# Design review: a minibinder against an aminomethyltransferase folate-binding domain-containing protein

The starting design was a three-helix, 68-residue minibinder, and its target was an aminomethyltransferase folate-binding domain-containing protein. All structures and binding outcomes here were computed, and none was measured.

Target sequence: MAPCNYDAHSEREYFAIRRSAGLIDVTPLYKYEVTGPDAARFLARLWTRDITKLKPGRVAYGCMCDGDGMVLDDGTVACLAPERYRMTSSEAWLGWFEQHRRGYDVEIEDSTDRIAALALQGPLSREILRTVVDADLDSLRFFGLVACRLAGAEGWITRTGYTGDLGYELWVANADAVALYDAILEAGEEHGIQPIGLDALDVTRIEAGFVLQGIDYVSSRSCLIDARRSTPEDSGLGWTVNLDREGWIGREALLREREAGPKWNLVGLELDWAEIEELHAEYELPPHLAPSACREAVPVYLASGEQVGQATSSTWSPTLKRSLALAQVHRRHTSVGTKLQVEHTVEFERRRVTATVVERPFFDPPRKTSTPNFPPKTPA

Starting design: GRWKFNWARMEVEDAIWDALEDGNSEEEVEEILVEAADEYFPYDDDDEEEEAEEFVEEMRERIKKYFS

A model of the two together, with the target as the first chain:
Amino acid sequence: MAPCNYDAHSEREYFAIRRSAGLIDVTPLYKYEVTGPDAARFLARLWTRDITKLKPGRVAYGCMCDGDGMVLDDGTVACLAPERYRMTSSEAWLGWFEQHRRGYDVEIEDSTDRIAALALQGPLSREILRTVVDADLDSLRFFGLVACRLAGAEGWITRTGYTGDLGYELWVANADAVALYDAILEAGEEHGIQPIGLDALDVTRIEAGFVLQGIDYVSSRSCLIDARRSTPEDSGLGWTVNLDREGWIGREALLREREAGPKWNLVGLELDWAEIEELHAEYELPPHLAPSACREAVPVYLASGEQVGQATSSTWSPTLKRSLALAQVHRRHTSVGTKLQVEHTVEFERRRVTATVVERPFFDPPRKTSTPNFPPKTPA
Amino acid sequence: GRWKFNWARMEVEDAIWDALEDGNSEEEVEEILVEAADEYFPYDDDDEEEEAEEFVEEMRERIKKYFS
Repeated sequence: MAPCNYDAHSEREYFAIRRSAGLIDVTPLYKYEVTGPDAARFLARLWTRDITKLKPGRVAYGCMCDGDGMVLDDGTVACLAPERYRMTSSEAWLGWFEQHRRGYDVEIEDSTDRIAALALQGPLSREILRTVVDADLDSLRFFGLVACRLAGAEGWITRTGYTGDLGYELWVANADAVALYDAILEAGEEHGIQPIGLDALDVTRIEAGFVLQGIDYVSSRSCLIDARRSTPEDSGLGWTVNLDREGWIGREALLREREAGPKWNLVGLELDWAEIEELHAEYELPPHLAPSACREAVPVYLASGEQVGQATSSTWSPTLKRSLALAQVHRRHTSVGTKLQVEHTVEFERRRVTATVVERPFFDPPRKTSTPNFPPKTPA
Repeated sequence: GRWKFNWARMEVEDAIWDALEDGNSEEEVEEILVEAADEYFPYDDDDEEEEAEEFVEEMRERIKKYFS
């Protein structure tokens, strides 16, 4: 499925995520085990978040910056136990870790091929997992993790995802992945579980307002020219950065950016569906948008015709009944309610539709972060 | 904005959760709630302030129920 065509299977998978649960193998994410007396200090030097404050049983989301304050990647760090961390990323970073390892008592293992990871995402994901894992899911907090048995295997469950709803990720040795996958499918059959692909996931992450490295921003490691590099503020990741914390890579550059004022921001756009319908009607076409997200960047303009940014990801949202985009836009034009023009191609002609700057995330249900139970009381 | 507000809620819940696991009294947990809310919520405008206050009151009710 190369072109942006409607695919009934992708739509069914999408609705499983939003109404029931979708199951996807996310093992290809890069994973690193970082262990030892200096593991937290080492990670805290590389990350925008203070990993020395990350407690066992918690996951942190953030990014890594180079010395110029430009984003290398975004991802998670999980604290599995004292002095024992697991990091995920979209790209391989072992060489970067080795470049900065000197002086730290730390061991670093690329565990990408040893650890399997599954994601079960959707409103029924907790219910499905009750018979598969032996963890207390009602007290597992947003971005929490716990060691447990998963279909009889040892592993970990995290309350994390890429869909913006209730969801879990399940971490086991590679040898145990198929048994776990099959057990989850069996447990979820009566709940409407579906195996899902990346196309459905891509729609849901846009609805949730989540950025994708290589699409919504480009790693500074991959940029051939400086103008394509992005800071956390440029990429909508500024909320992950605490400039008061000292001793991490990129901080001084980002302090200078704060003083000068950041130039860009990643914002949400809503495209005018009536205008899209009208454009398609001019060609005697129905207003079809692909059932999958579009990752081709298109220019964003002022009414004057001046280009002020680009829309980097876009999709129709069946749940919200809105045409949505993530866009990097010059910050002078990023106030909610601002009207912009986005390129929309119909029959090989480049046209423009009105888009309005809106808040991100677009989809933010309370069950994403709600935790039913506090910890059990200690009996008297 | 909205991202910082959502993350602030998580930080406050984490503080409460830790306090409960550590065996703190109801009074101690409520003090921790107030301190965490003051530390993490961005009181940048009236709408965010109101939303934060509603969250804090919701947490107070849950804490009270937990100890009742």

The binder met the target with helices 1 and 3. Early in helix 1, Trp3 and Trp7 lay against a largely aromatic target surface that included Phe143, Phe210 and Trp239. Further along, binder Asp14 and Asp18 formed salt bridges with basic target residues. Binder Ile16, Trp17 and Leu20 joined Met59, Arg62, Ile63 and Tyr66 of helix 3 around Phe374, in a loop near the target's C-terminus.

Each candidate made one substitution in the best design so far, the incumbent, and was compared with it.

## 1. W7F

Binder Trp7, in helix 1, rested against target Arg49, Phe143 and Trp239. The W7F variant's predicted affinity stayed about level with the incumbent's, and Trp7 was retained. Phe7 kept only the contact with Trp239, suggesting that the larger ring's extra reach added little in this design.

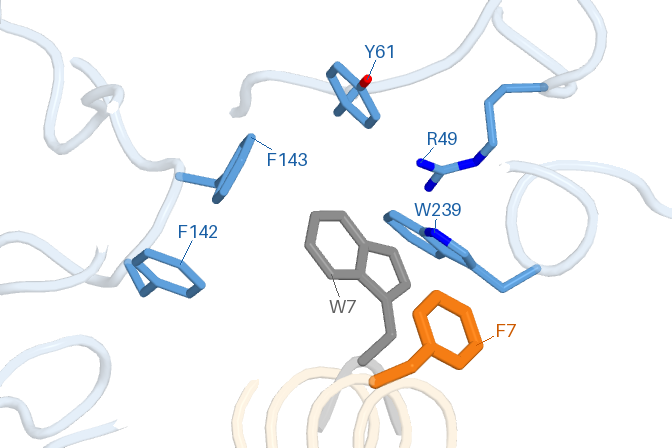
W7F, with the old side chain in gray, the new one in orange, and target Arg49, Tyr61, Phe142, Phe143 and Trp239 in blue. Each close-up shows one of several predicted models, with close polar atoms joined by dashes; some don't hold up in repeat predictions, and the text doesn't count them.

## 2. W7M

This candidate replaced the same tryptophan with flexible, nonaromatic methionine. Modelled binding with W7M stayed roughly level, leaving the incumbent in place. Met7 also packed against target Trp239 alone, so a nonpolar contact there may have been enough, with or without a ring.

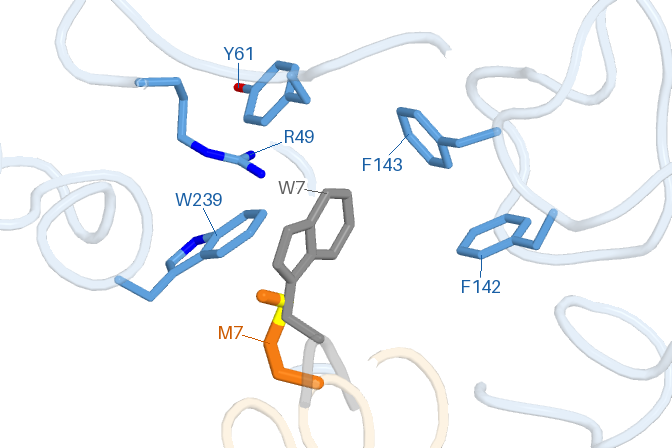
W7M beside target Arg49, Phe143 and Trp239.

## 3. M59V

Binder Met59, in helix 3, was among the side chains surrounding target Phe374. Benchmarked against the incumbent, M59V ranked lower for predicted binding and was dropped. The variant could not be placed reliably on the target, so its contacts were unknown. Valine is shorter and less favorable in helices, and either property could have disturbed the packing around Phe374.

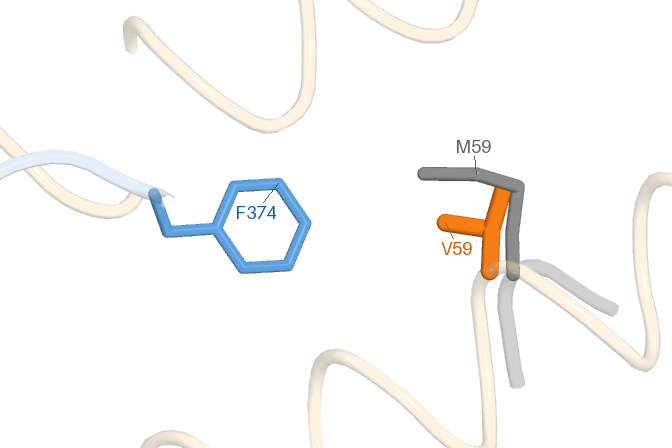
M59V beside target Phe374.

## 4. W17R

Binder Trp17, in helix 1, touched target Ser139 and Arg141 on one loop and Phe374 and Pro375 on another. The W17R variant was predicted to bind worse and was set aside. No dependable bound arrangement emerged. A charged group may have been hard to accommodate beside nonpolar Phe374 and Pro375, and Arg141 could have repelled it.

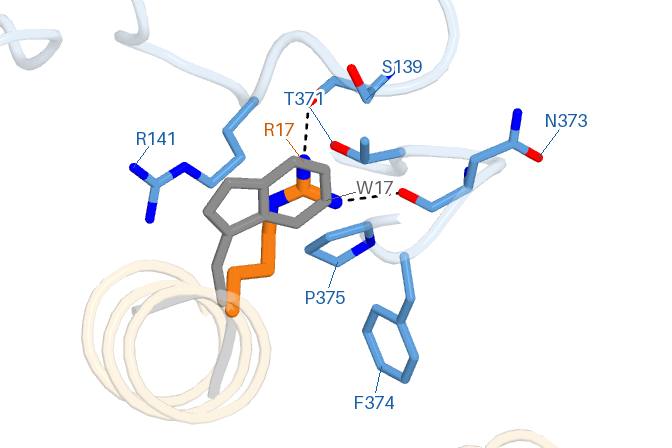
W17R among target Ser139, Arg141, Phe374 and Pro375.

## 5. W17G

Glycine removed the binder side chain that spanned those two target loops. The W17G variant's computed affinity remained close to that of the incumbent, which was kept. Gly17 only grazed target Arg141 and Pro375, while binder Asp14 gained packing against target Arg58. That gain may have compensated, but the result suggested that losing tryptophan did not by itself explain the arginine outcome.

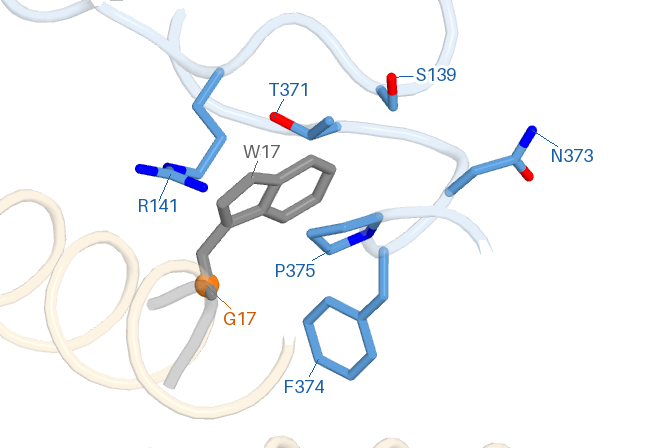
W17G with target Ser139, Arg141, Phe374 and Pro375.

## 6. W17E

Glutamate put a negative charge where binder Trp17 had met target Arg141 and Phe374. With W17E, predicted binding dropped, and the substitution was discarded. The modelled complex was too uncertain to show whether Glu17 paired with Arg141. Since both charges fared worse than no side chain at all, the likely cost was stripping water from a charged group at a partly nonpolar site.

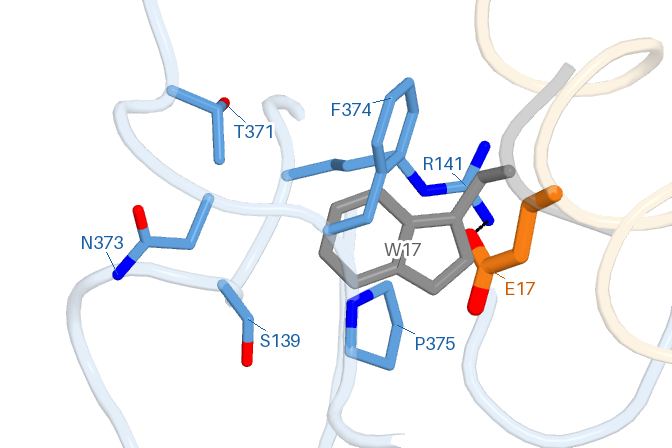
W17E near target Ser139, Arg141, Phe374 and Pro375.

## 7. G1S

Binder Gly1, just ahead of helix 1, had no consistent contact with the target. Compared with the incumbent, G1S ranked higher for predicted binding and became the new incumbent. Ser1 only brushed target Trp239, too little to explain the gain. Serine is less flexible than glycine and can cap a helix, so it may have steadied the start of helix 1.

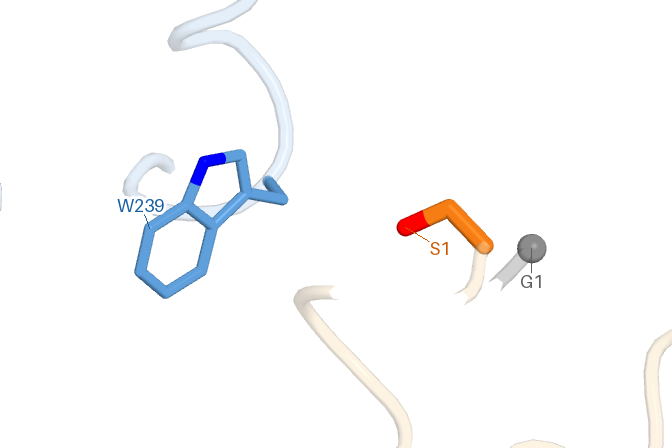
G1S beside target Trp239.

## 8. S68T

Ser68, the binder's last residue, made glancing contact with target Lys377. The S68T variant was expected to bind about as well as the incumbent and was not adopted. Thr68 had no persistent target contact, which suggested that the original touch had contributed little.

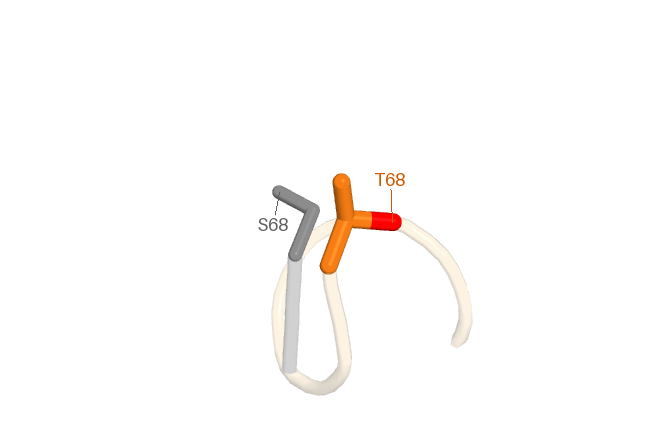
S68T, with no target residue near enough to be drawn.

## 9. M10D

In the incumbent, binder Met10 on helix 1 lay against target Arg58 and Phe143. The M10D variant's predicted affinity sank below the incumbent's, so methionine stayed. There was no trustworthy placement from which to read new contacts. Short, charged aspartate probably could not replace methionine's nonpolar packing, even with an arginine nearby.

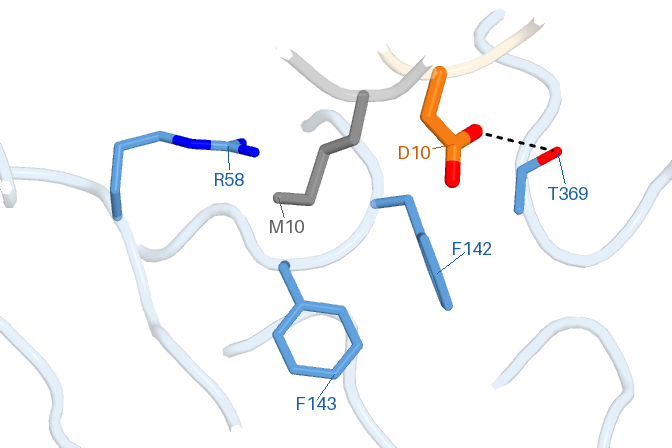
M10D among target Arg58, Phe142, Phe143 and Thr369.

## 10. W17F

Binder Trp17 now touched target Thr371 and Asn373 as well as Ser139, Arg141, Phe374 and Pro375. Given W17F, modelled binding rose, and the substitution was carried forward with G1S. Phe17 kept Arg141, Thr371, Phe374 and Pro375 as neighbors, and binder Glu13 gained a hydrogen bond to target Thr371.

The smaller ring may have fitted between the loops more comfortably. It supplied packing that glycine lacked without the charge of arginine or glutamate, whereas tryptophan's bulk may have offset the value of its contacts.

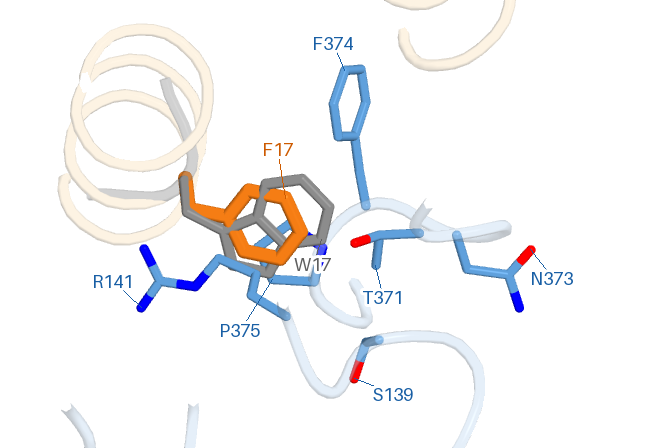
W17F with target Ser139, Arg141, Thr371, Asn373, Phe374 and Pro375.

## 11. Y66Q

Binder Tyr66, in helix 3, packed against target Phe374 and Lys377, and its backbone hydrogen-bonded to Lys377. Set against the incumbent, Y66Q ranked lower for computed binding and was rejected. Gln66 still touched Phe374 and formed a hydrogen bond to the backbone of target Pro375, but both Lys377 interactions disappeared. The new bond apparently did not make up for them or for the broad aromatic surface.

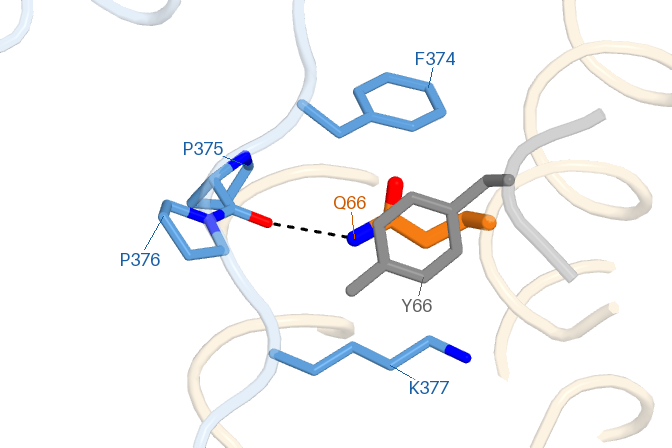
Y66Q alongside target Phe374, Pro375, Pro376 and Lys377.

## 12. R2K

Binder Arg2, at the start of helix 1, leaned on target Pro361. The R2K variant was predicted to bind about equally well, and arginine remained. Lys2 kept that contact and added packing and a salt bridge with target Asp364. Ion pairs must compete with hydration, which may be why this one brought no clear benefit.

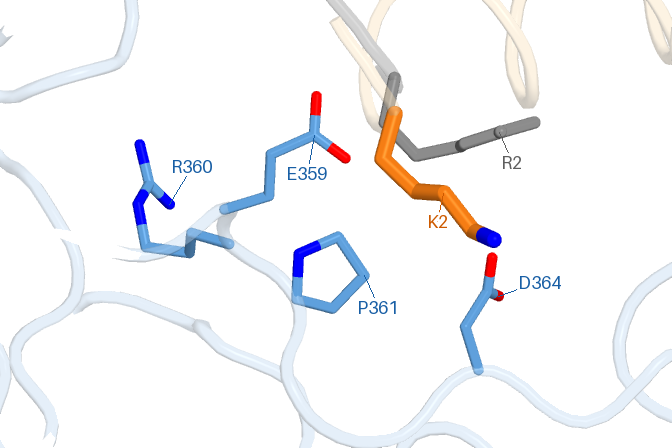
R2K near target Glu359, Arg360, Pro361 and Asp364.

## 13. D38N

Binder Asp38 sat in helix 2 without a lasting target contact. The D38N variant's expected affinity stayed near the incumbent's, and the substitution was not kept. Asn38 did not engage the target either, so the charge at this position probably mattered little to the interface.

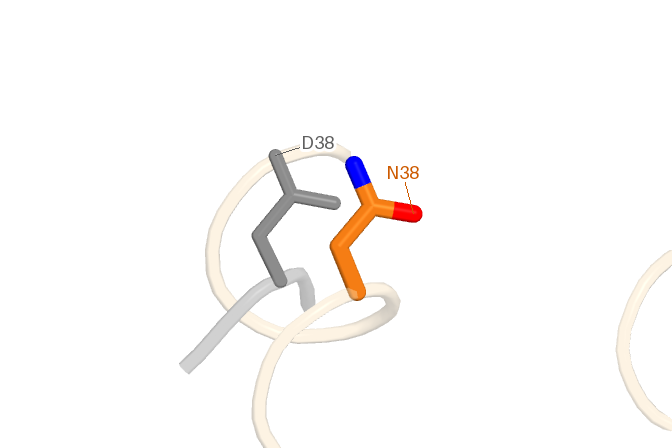
D38N, with no target residue within drawing distance.

## 14. W3F

Binder Trp3, in helix 1, nestled against target Gly209, Phe210, Trp239, Arg360 and Pro361 and hydrogen-bonded to the Arg360 backbone. With W3F, predicted binding rose by a large margin, and this candidate became the incumbent. Phe3 lost the hydrogen bond but kept all those packing partners. Binder Trp7 gained contacts with target Ala60 and Tyr61, and binder Asp14 gained packing against target Arg58.

These gains along the helix suggested that the smaller ring let helix 1 settle more snugly, outweighing the lost bond.

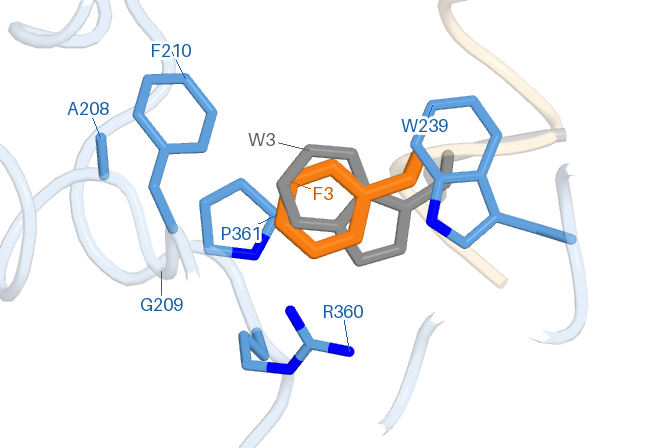
W3F among target Gly209, Phe210, Trp239, Arg360 and Pro361.

## 15. D14E

Binder Asp14, in helix 1, packed against target Arg58 and formed salt bridges with both Arg58 and Arg141. Benchmarked against the incumbent, D14E ranked about equally for predicted binding, so aspartate was retained. Glu14 packed against both arginines but bridged only to Arg58. The extra packing may have balanced the lost ion pair.

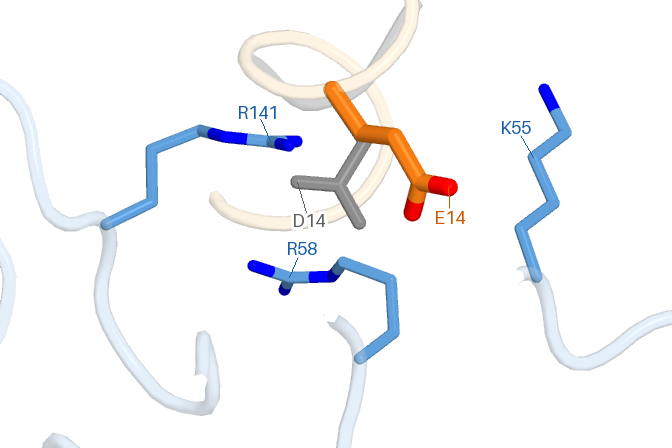
D14E beside target Lys55, Arg58 and Arg141.

## The final design

The best design was G1S/W3F/W17F. It ranked far above the starting design for predicted binding, and its interface was modelled with confidence.

Final sequence: SRFKFNWARMEVEDAIFDALEDGNSEEEVEEILVEAADEYFPYDDDDEEEEAEEFVEEMRERIKKYFS

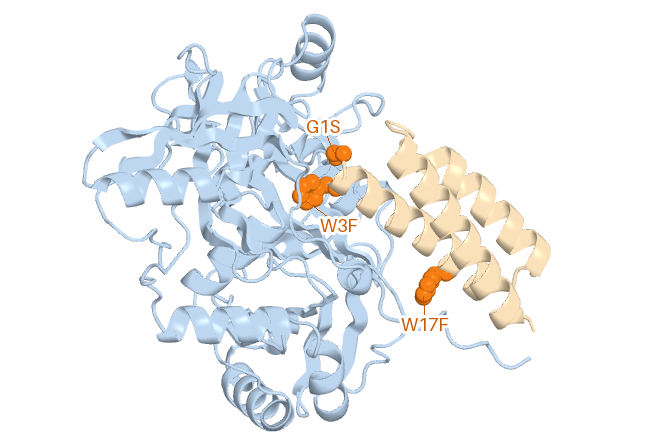
The final complex, with the target in pale blue, the binder in pale orange and the G1S/W3F/W17F side chains as orange spheres.

## What this target wants from a binder

The predictions favored two nonpolar anchors with acidic residues between them. At the first, around target Phe210, Trp239 and Pro361, phenylalanine was strongly preferred to tryptophan at binder position 3. Position 7 accepted tryptophan, phenylalanine or methionine, although those comparisons preceded W3F and the added Trp7 contacts. Nearby, serine was favored over glycine at position 1, and methionine over aspartate at position 10.

The second anchor enclosed target Phe374 with binder Ile16, Phe17, Leu20, Met59, Arg62, Ile63 and Tyr66. Here the predictions favored a compact aromatic ring at 17, a long nonpolar side chain at 59 and tyrosine at 66. They argued against either charge at 17, valine at 59 and glutamine at 66.

Among the polar contacts, either acid served at binder position 14, facing target Arg58 and Arg141. Binder Asn6, Glu13 and Asp18 paired with target Asp364, Thr371 and Lys55, respectively, but were never varied. Conservative substitutions at binder positions 2, 38 and 68 made little difference. Overall, the predictions favored well-fitting rings over the largest ones, and disfavored polar or charged replacements for the side chains that packed the interface.